# Shaping a minibinder against TsaB

A phenylalanine near the end of a helix stands out on this face of TsaB, with side chains from two helices of a 78-residue minibinder gathered around it. The target, from the Terrabacteria group, is the dimerization subunit of the tRNA threonylcarbamoyltransferase complex.

Target sequence: MDHAPMEQAAVLLAIDTSSAQAGIALRSGERVASLAWHAGRSHTVSLLPQIHRLLELQDHSVSALTGLAIALGPGAFTGLRVGLSVAKGLSFALDLPLVGVSTLEATALPFLGPDRITVAAVAAGRGRLVWASYEPGVDDAPLAVTAPRNATPRELLDALASLDRPSVIVGEVPSDLDREIAARAGAAVVPTLLGWRRPEALLALAGVRLDAGKADDPANLEPIYLGRDG

Starting binder: MNPEAFILLFVFVAEFIDSDEELEDFVKSFLRFLKRTGADSVLENIPDIEKLSAREILELFKKDSKYFEEAFRRRRRR

The predicted pose of the binder on its target:
């Protein structure tokens, strides 16, 4: 039972550098602000300035932060490590709890529904992807139906063909796969512009754990990497 | 708040920087961040930092960060 309520209003920052499209979100009470930008390979240069800009949008200093969420992956290897390094550094410098979040869960979350399977995919390099499927669980949290796996686009198509339930596919899906999926009855692809990962989803997933005092140990957090063998 | 621990943030990120040009840009971004957030007291013990190259700044920060890195690892082991 926390007995210092008015001195520690939650100010939570989420960081997602799991792809070239970087995203951050800041929640202060009921107010939410977010930024997304194409960082390319330059997450190192752009991330801190954008964090500061986001804090300014809500009239906060960096010392006002009370918790952190970080995208752990799967995703772009170098970007994940840069984001995690910034999050760990902030956690240590400001003595903040830190929660790691699956990029697949964050991708699926806005598209969960009781009448379908939501398939999230992220790029894994060399034409491959990592995907998982979800349905709503307790309190509408993502509940895995198919655990994350590294696959070719054809392997994903074959897995979708064996689904006997309506499905929605979201995330970093190669454009040539969009048309093949759209030709299948009962499957739909979220258009790329509408399916970009929302950093607010990281806040939603991490906030439950942050509110419960169940943060991760920052020193033990590592990016999730699923190679061909996983 | 431990402003000196922002040096550890710098060292963590710099590990992933391969070119001098990117390192120079990151140094500028980091120093600006410290100033804008009010954490630039960590720089008070580095005279003439503007005269140092990005590589020289990295080496200074690596040297200064070892104490904080050990404290971070001890916190982890608890």
């Amino acid at each position: 039972m926390d007995h210092a309520p008015m001195e520690q209003a939650a100010v939570l920052l989420a960081i997602d550098t799991s792809s070239a499209q970087a995203g951050i979100a800041l929640r202060s009470g009921e107010r939410v602000a977010s930024l997304a930008w194409h960082a390319g390979r330059s997450h190192t240069v752009s991330l801190l300035p954008q964090i500061h800009r986001l804090l300014e949008l809500q009239d906060h200093s960096v010392s006002a932060l009370t918790g952190l969420a970080i995208a752990l992956g799967p995703g772009a290897f170098t970007g994940l490590r840069v984001g995690l390094s910034v999050a760990k550094g902030l956690s240590f410098a400001l003595d903040l709890p830190l929660v790691g979040v699956s990029t697949l869960e964050a991708t699926a979350l806005p598209f969960l529904g009781p009448d379908r399977i939501t398939v999230a995919a992220v790029a894994a390099g060399r034409g491959r992807l990592v995907w998982a499927s979800y349905e709503p669980g307790v309190d509408d949290a993502p509940l895995a139906v198919t655990a994350p796996r590294n696959a070719t686009p054809r392997e994903l198509l074959d897995a979708l063909a064996s689904l006997d339930r309506p499905s929605v596919i979201v995330g970093e899906v190669p454009s040539d796969l969009d048309r093949e999926i759209a030709a299948r009855a009962g499957a739909a692809v979220v258009p790329t512009l509408l399916g970009w990962r929302r950093p607010e989803a990281l806040l939603a997933l991490a906030g439950v754990r942050l509110d419960a005092g169940k943060a991760d140990d920052p020193a033990n957090l590592e990016p999730i990497y699923l190679g061909r063998d996983g | 708040m431990n402003p000196e621990a922002f040096i550890l943030l710098f060292v963590f990120v710099a590990e992933f920087i391969d070119s001098d040009e990117e390192l120079e840009d990151f140094v500028k971004s980091f120093l600006r961040f410290l100033k804008r957030t009010g954490a630039d007291s960590v720089l008070e013990n580095i005279p003439d930092i503007e005269k140092l190259s990005a590589r020289e700044i990295l080496e200074l920060f690596k040297k200064d960060s070892k104490y904080f890195e050990e404290a971070f690892r001890r916190r982890r082991r608890r």

All structures and binding changes here are computed, not measured. Each design makes substitutions in the parent sequence, the best binder so far.

## 1. A5D and A71R

Binder A5 rests against target F92 and A93, and binder A71 also meets F92. The prediction for this pair against TsaB: strongly unfavorable. No reliable pose emerges. Larger, charged side chains probably suit this nonpolar patch poorly, though either could be responsible.

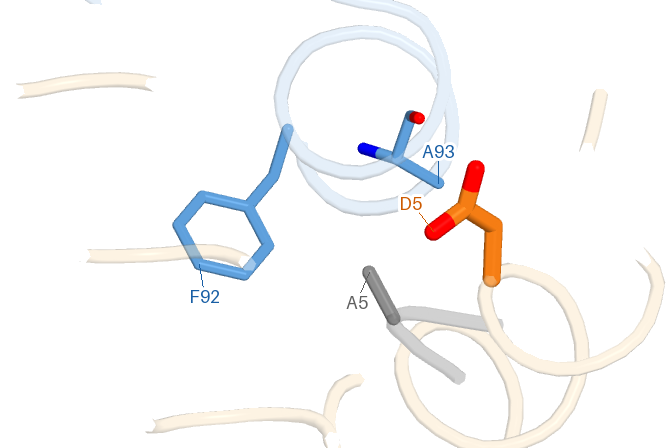
A5D beside target F92 and A93, with the old side chain gray, the new one orange and target residues blue. Only one of the repeated predictions is pictured each time, with dashes for its possible hydrogen bonds; some don't hold up in repeat predictions, and the text doesn't count them.

## 2. M1I and V13A

Binder M1 touches target L94, while V13 touches target T44 and S85. After these substitutions, the binder is expected to show a large loss in affinity. Its placement becomes uncertain. Alanine may leave a gap beneath helix 1, but M1I could also contribute.

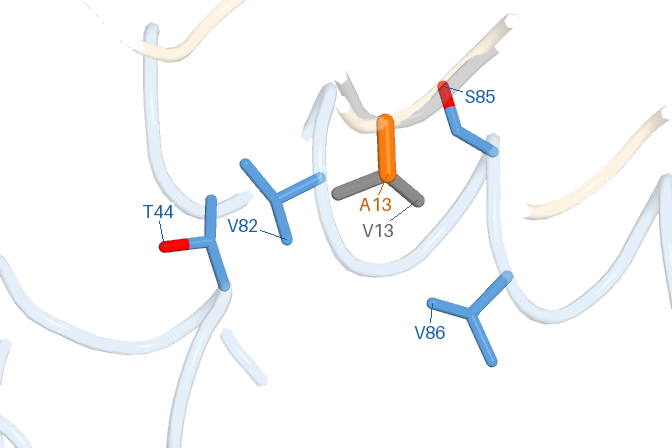
V13A, laid onto the parent's pose, near target T44, V82, S85 and V86.

## 3. F6I

F6, in binder helix 1, lies against target A93 and L94. F6I is flagged as probably much looser than the parent sequence in the prediction. There is no dependable pose to inspect, but isoleucine may lack the ring's reach and flat packing surface.

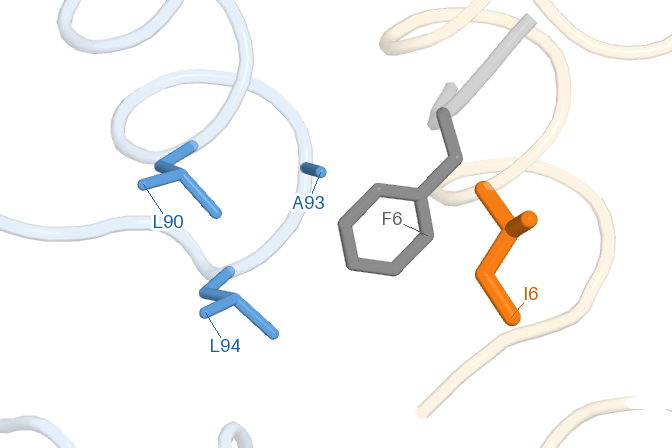
F6I near target L90, A93 and L94.

## 4. L8I and L9Y

Binder L8 contacts target F92, and L9 sits among target L48, V86, G89 and L90. Following both substitutions, the binder is predicted to bind less tightly.

Y9 keeps the same neighbors, but I8 moves to target A93 and the pose shifts. Despite new contacts elsewhere, binder M1 loses target L94, A5 loses target F92, and N2 loses its backbone hydrogen bond to target A93. The bulkier tyrosine may be nudging helix 1 out of place.

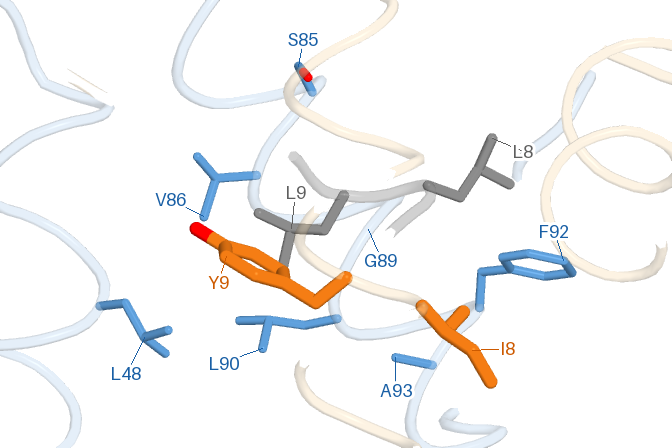
L9Y and L8I among target L48, V86, G89, L90, F92 and A93.

## 5. A5R and F33Y

Binder A5 adjoins target F92 and A93, while F33 in helix 2 meets target L48 and H52. The computed verdict: strongly unfavorable. The binder finds no convincing position. Arginine could crowd the alanine's space, or tyrosine's hydroxyl could lack a partner.

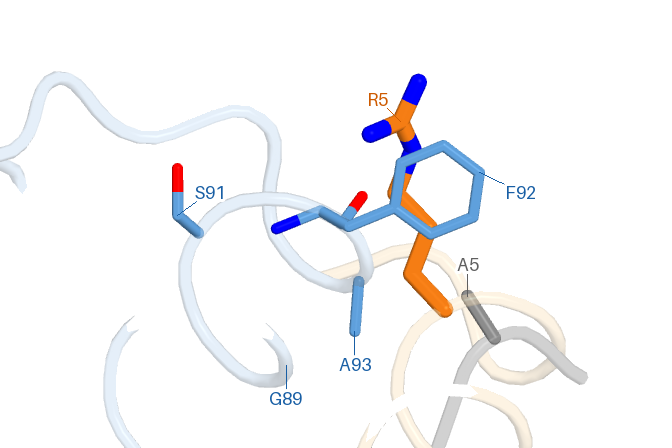
A5R, laid onto the parent's pose, near target G89, S91, F92 and A93.

## 6. F6V and F26W

These substitutions replace the binder rings touching target A93 and L94 (F6) and target T44 (F26). Afterward, modelled affinity falls far below that of the parent sequence. The pose is unresolved. Valine may share isoleucine's shortcomings at position 6, while tryptophan's effect cannot be separated.

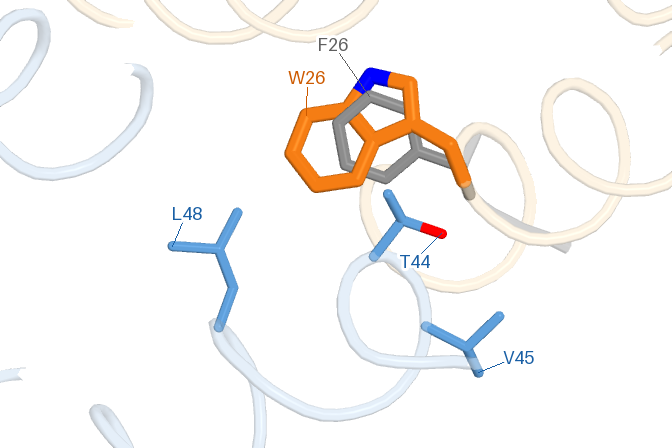
F26W beside target T44, V45 and L48.

## 7. F6W and I17G

Binder F6, against target A93 and L94, gets a larger ring, and loop residue I17 gives up the side chain touching target T44. The prediction flags this pair as probably far looser. No trustworthy pose remains. Tryptophan may be too bulky, or glycine may remove packing and make the loop too flexible.

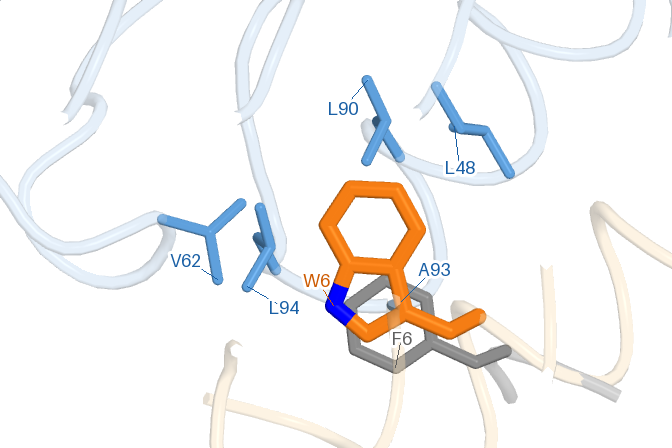
F6W, laid onto the parent's pose, among target L48, V62, L90, A93 and L94.

## 8. F16Y

F16, at the end of binder helix 1, leans on target R81 and V82. Following F16Y, the binder is predicted to bind about as tightly as the parent sequence.

Tyrosine keeps both contacts and hydrogen-bonds to target R81, while some packing elsewhere disappears, including binder F68 against target F92. The new bond may do little more than replace bonds to water. The starting binder remains the parent sequence.

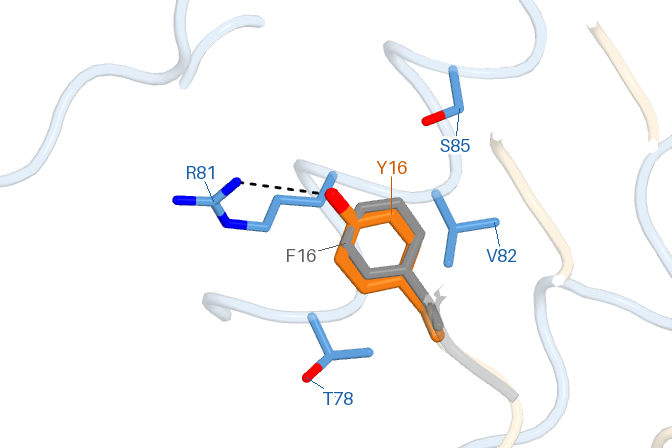
F16Y with target T78, R81, V82 and S85.

## 9. L9I and F33S

Binder L9 nestles among target L48, V86, G89 and L90, and F33 covers target L48 and H52. The predicted effect on binding: highly unfavorable. No clear pose results. Serine removes a broad hydrophobic surface, a plausible cause, although isoleucine's different branching could also matter.

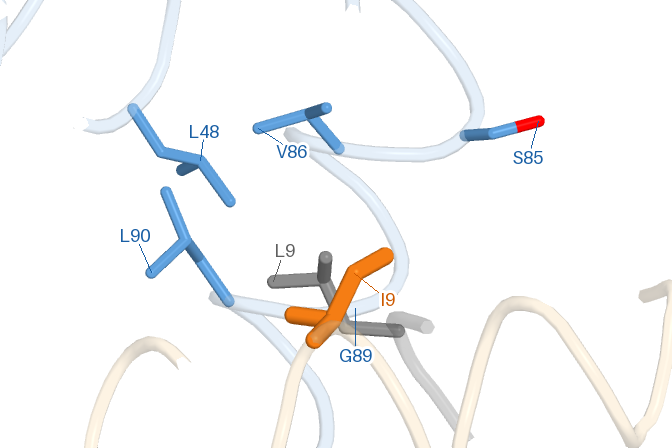
L9I among target L48, S85, V86, G89 and L90.

## 10. F33L

Here binder F33, the neighbor of target L48 and H52, changes alone. After F33L, a large drop in affinity is expected. The complex cannot be modelled with confidence. Since leucine is also hydrophobic, the ring's size and shape probably matter.

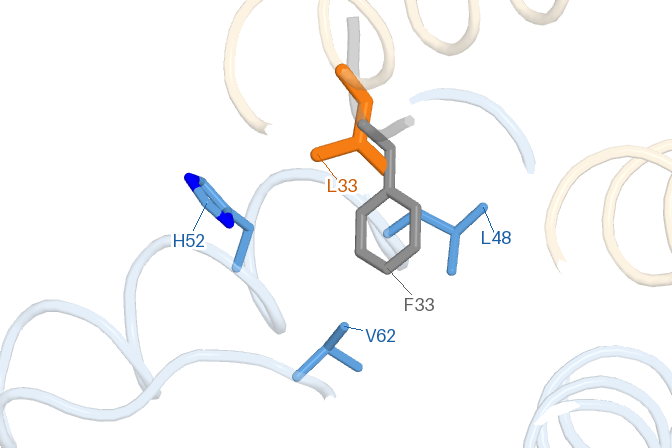
F33L near target L48, H52 and V62.

## 11. L9E and F72Y

Binder L9 occupies the patch around target V86 and L90, while F72 in helix 4 touches target F92, P218 and A219. This design is flagged with a prediction of much looser binding. Its pose is uncertain. Burying glutamate's charge is a likely cost, but F72Y is not tested alone.

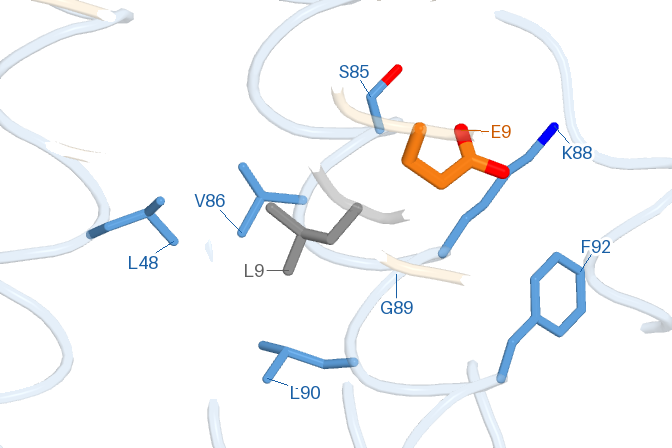
L9E surrounded by target L48, V86, K88, G89 and L90.

## 12. R36F

R36, in binder helix 2, rests on target H52. Following R36F, the binder is predicted to bind more tightly.

F36 keeps target H52 and reaches target L55. Nearby, binder F33 gains target I51 and L90, although helix 1 loses some packing on target L48 and S85. An uncharged ring probably covers the histidine and leucine better than a flexible, charged arginine. R36F joins the parent sequence.

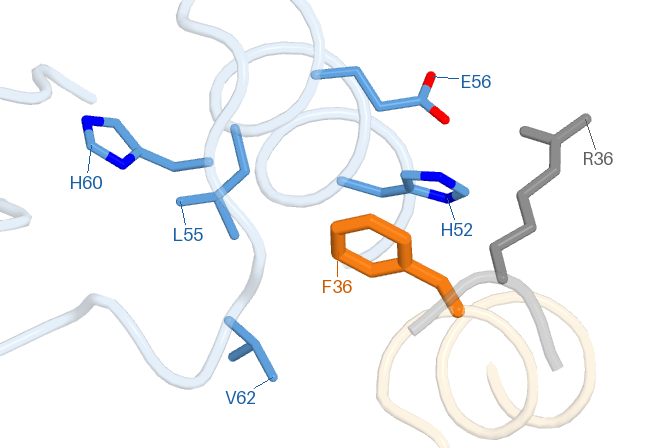
R36F with target H52, L55, E56, H60 and V62.

## 13. F36L

The binder's new F36 spans target H52 and L55. Leucine in its place: strongly unfavorable, by the prediction. L36 retains H52 but misses L55, while binder F33 loses target I51 and L9 loses target L90. Hydrophobicity without the ring's reach seems insufficient, and F36 stays.

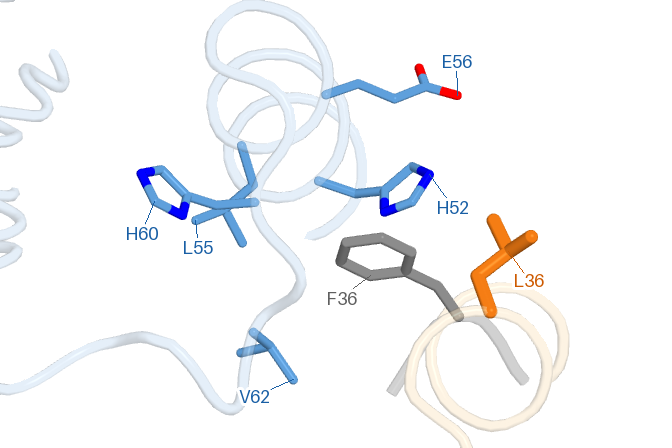
F36L near target H52, L55 and V62.

## 14. F12W and R76Y

In the parent sequence, F12 only grazes target S85, and R76 has no consistent target partner. After both substitutions, the binder shows a predicted gain in affinity.

W12 lies against target S85 and K88. Y76 hydrogen-bonds to target S91 and contacts target F92 and P218. Binder F72 also regains target P218, and R75 recovers its salt bridge to target D95. Both new rings plausibly fill underused space, but neither can take sole credit. Both are carried forward.

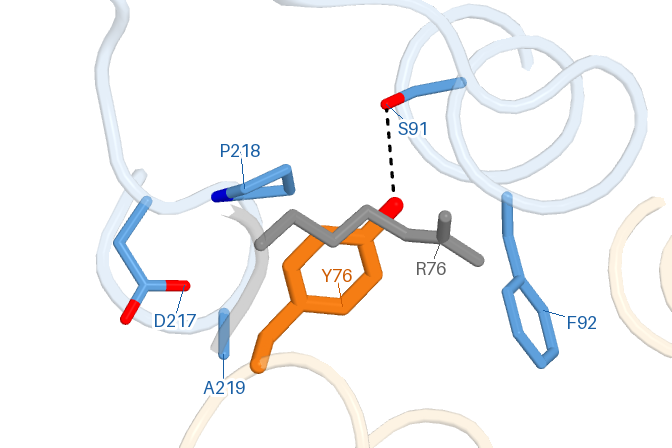
R76Y, with the old binder laid onto the new pose, near target S91, F92 and P218.

## 15. F30A and F36D

Binder F30 just brushes target L48, while F36 covers target H52 and L55. The prediction flags the pair as probably looser than the parent sequence.

A30 makes no lasting contact, and D36 keeps only target H52. Binder F10 picks up target L48, but F33 loses target I51 and W12 loses target S85. A short, charged aspartate probably cannot replace the ring, and F30A may add to the cost.

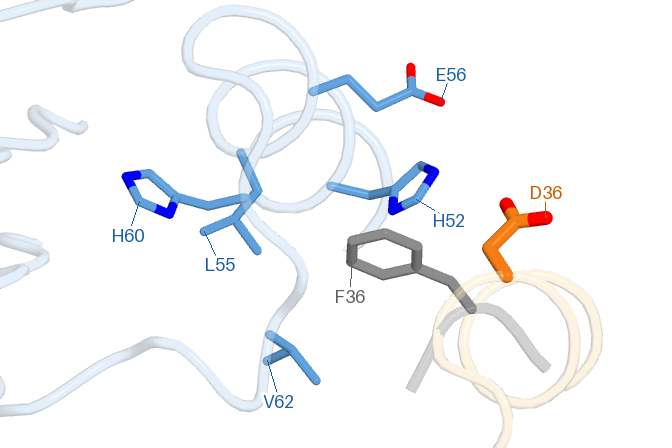
F36D beside target H52, L55 and E56.

## 16. L9F and A71D

Binder L9 now touches target V86, G89 and L90, and A71 is only marginally in contact with target F92. Following these substitutions, the binder is expected to bind less tightly.

F9 trades target L90 for L48, D71 remains peripheral, and binder F72 loses target P218 and A219. Either the larger ring or the new charge may disturb the fit. Neither is kept.

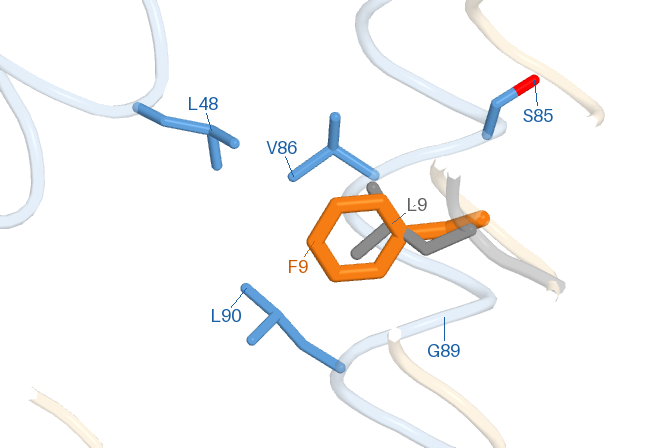
L9F among target L48, S85, V86, G89 and L90.

## What TsaB wants from a binder

The best binder overall is design 14, carrying F12W, R36F and R76Y. It is predicted to bind far better than the start.

Final binder: MNPEAFILLFVWVAEFIDSDEELEDFVKSFLRFLKFTGADSVLENIPDIEKLSAREILELFKKDSKYFEEAFRRRYRR

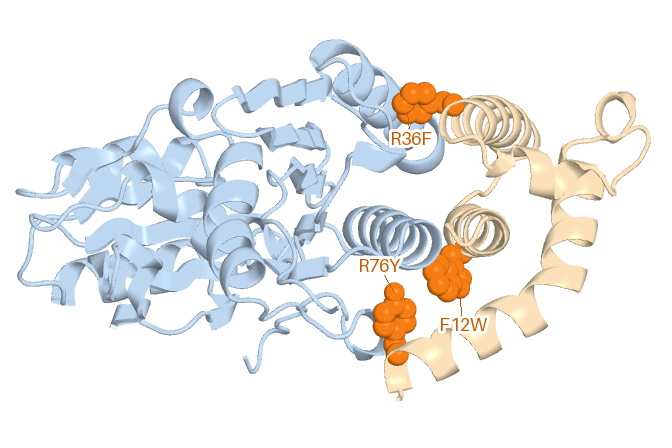
The final complex, with the target pale blue, the binder pale orange and side chains that differ from the start as orange spheres.

The predictions favor a largely hydrophobic interface rich in aromatic rings. The clearest preferences are for phenylalanine at binder position 6, against target A93, and at positions 33 and 36, around target H52. At each, a smaller aliphatic side chain alone causes a large predicted loss.

W12 and Y76 are favored as a pair, with tryptophan against target S85 and K88, and tyrosine offering a ring to target F92 and a hydrogen bond to target S91. Binder position 16 accepts phenylalanine or tyrosine. Polar links run from binder N2 to the target backbone, E22 to target T44, and R75 to target D95, though none is tested directly.

More tentatively, because the evidence comes from paired substitutions, the predictions favor keeping the binder's small A5 and aliphatic L9, V13 and I17. They argue against charge at positions 5, 9 and 36, against bulky rings at position 9, and against trimming side chains that already cover the target's nonpolar surface.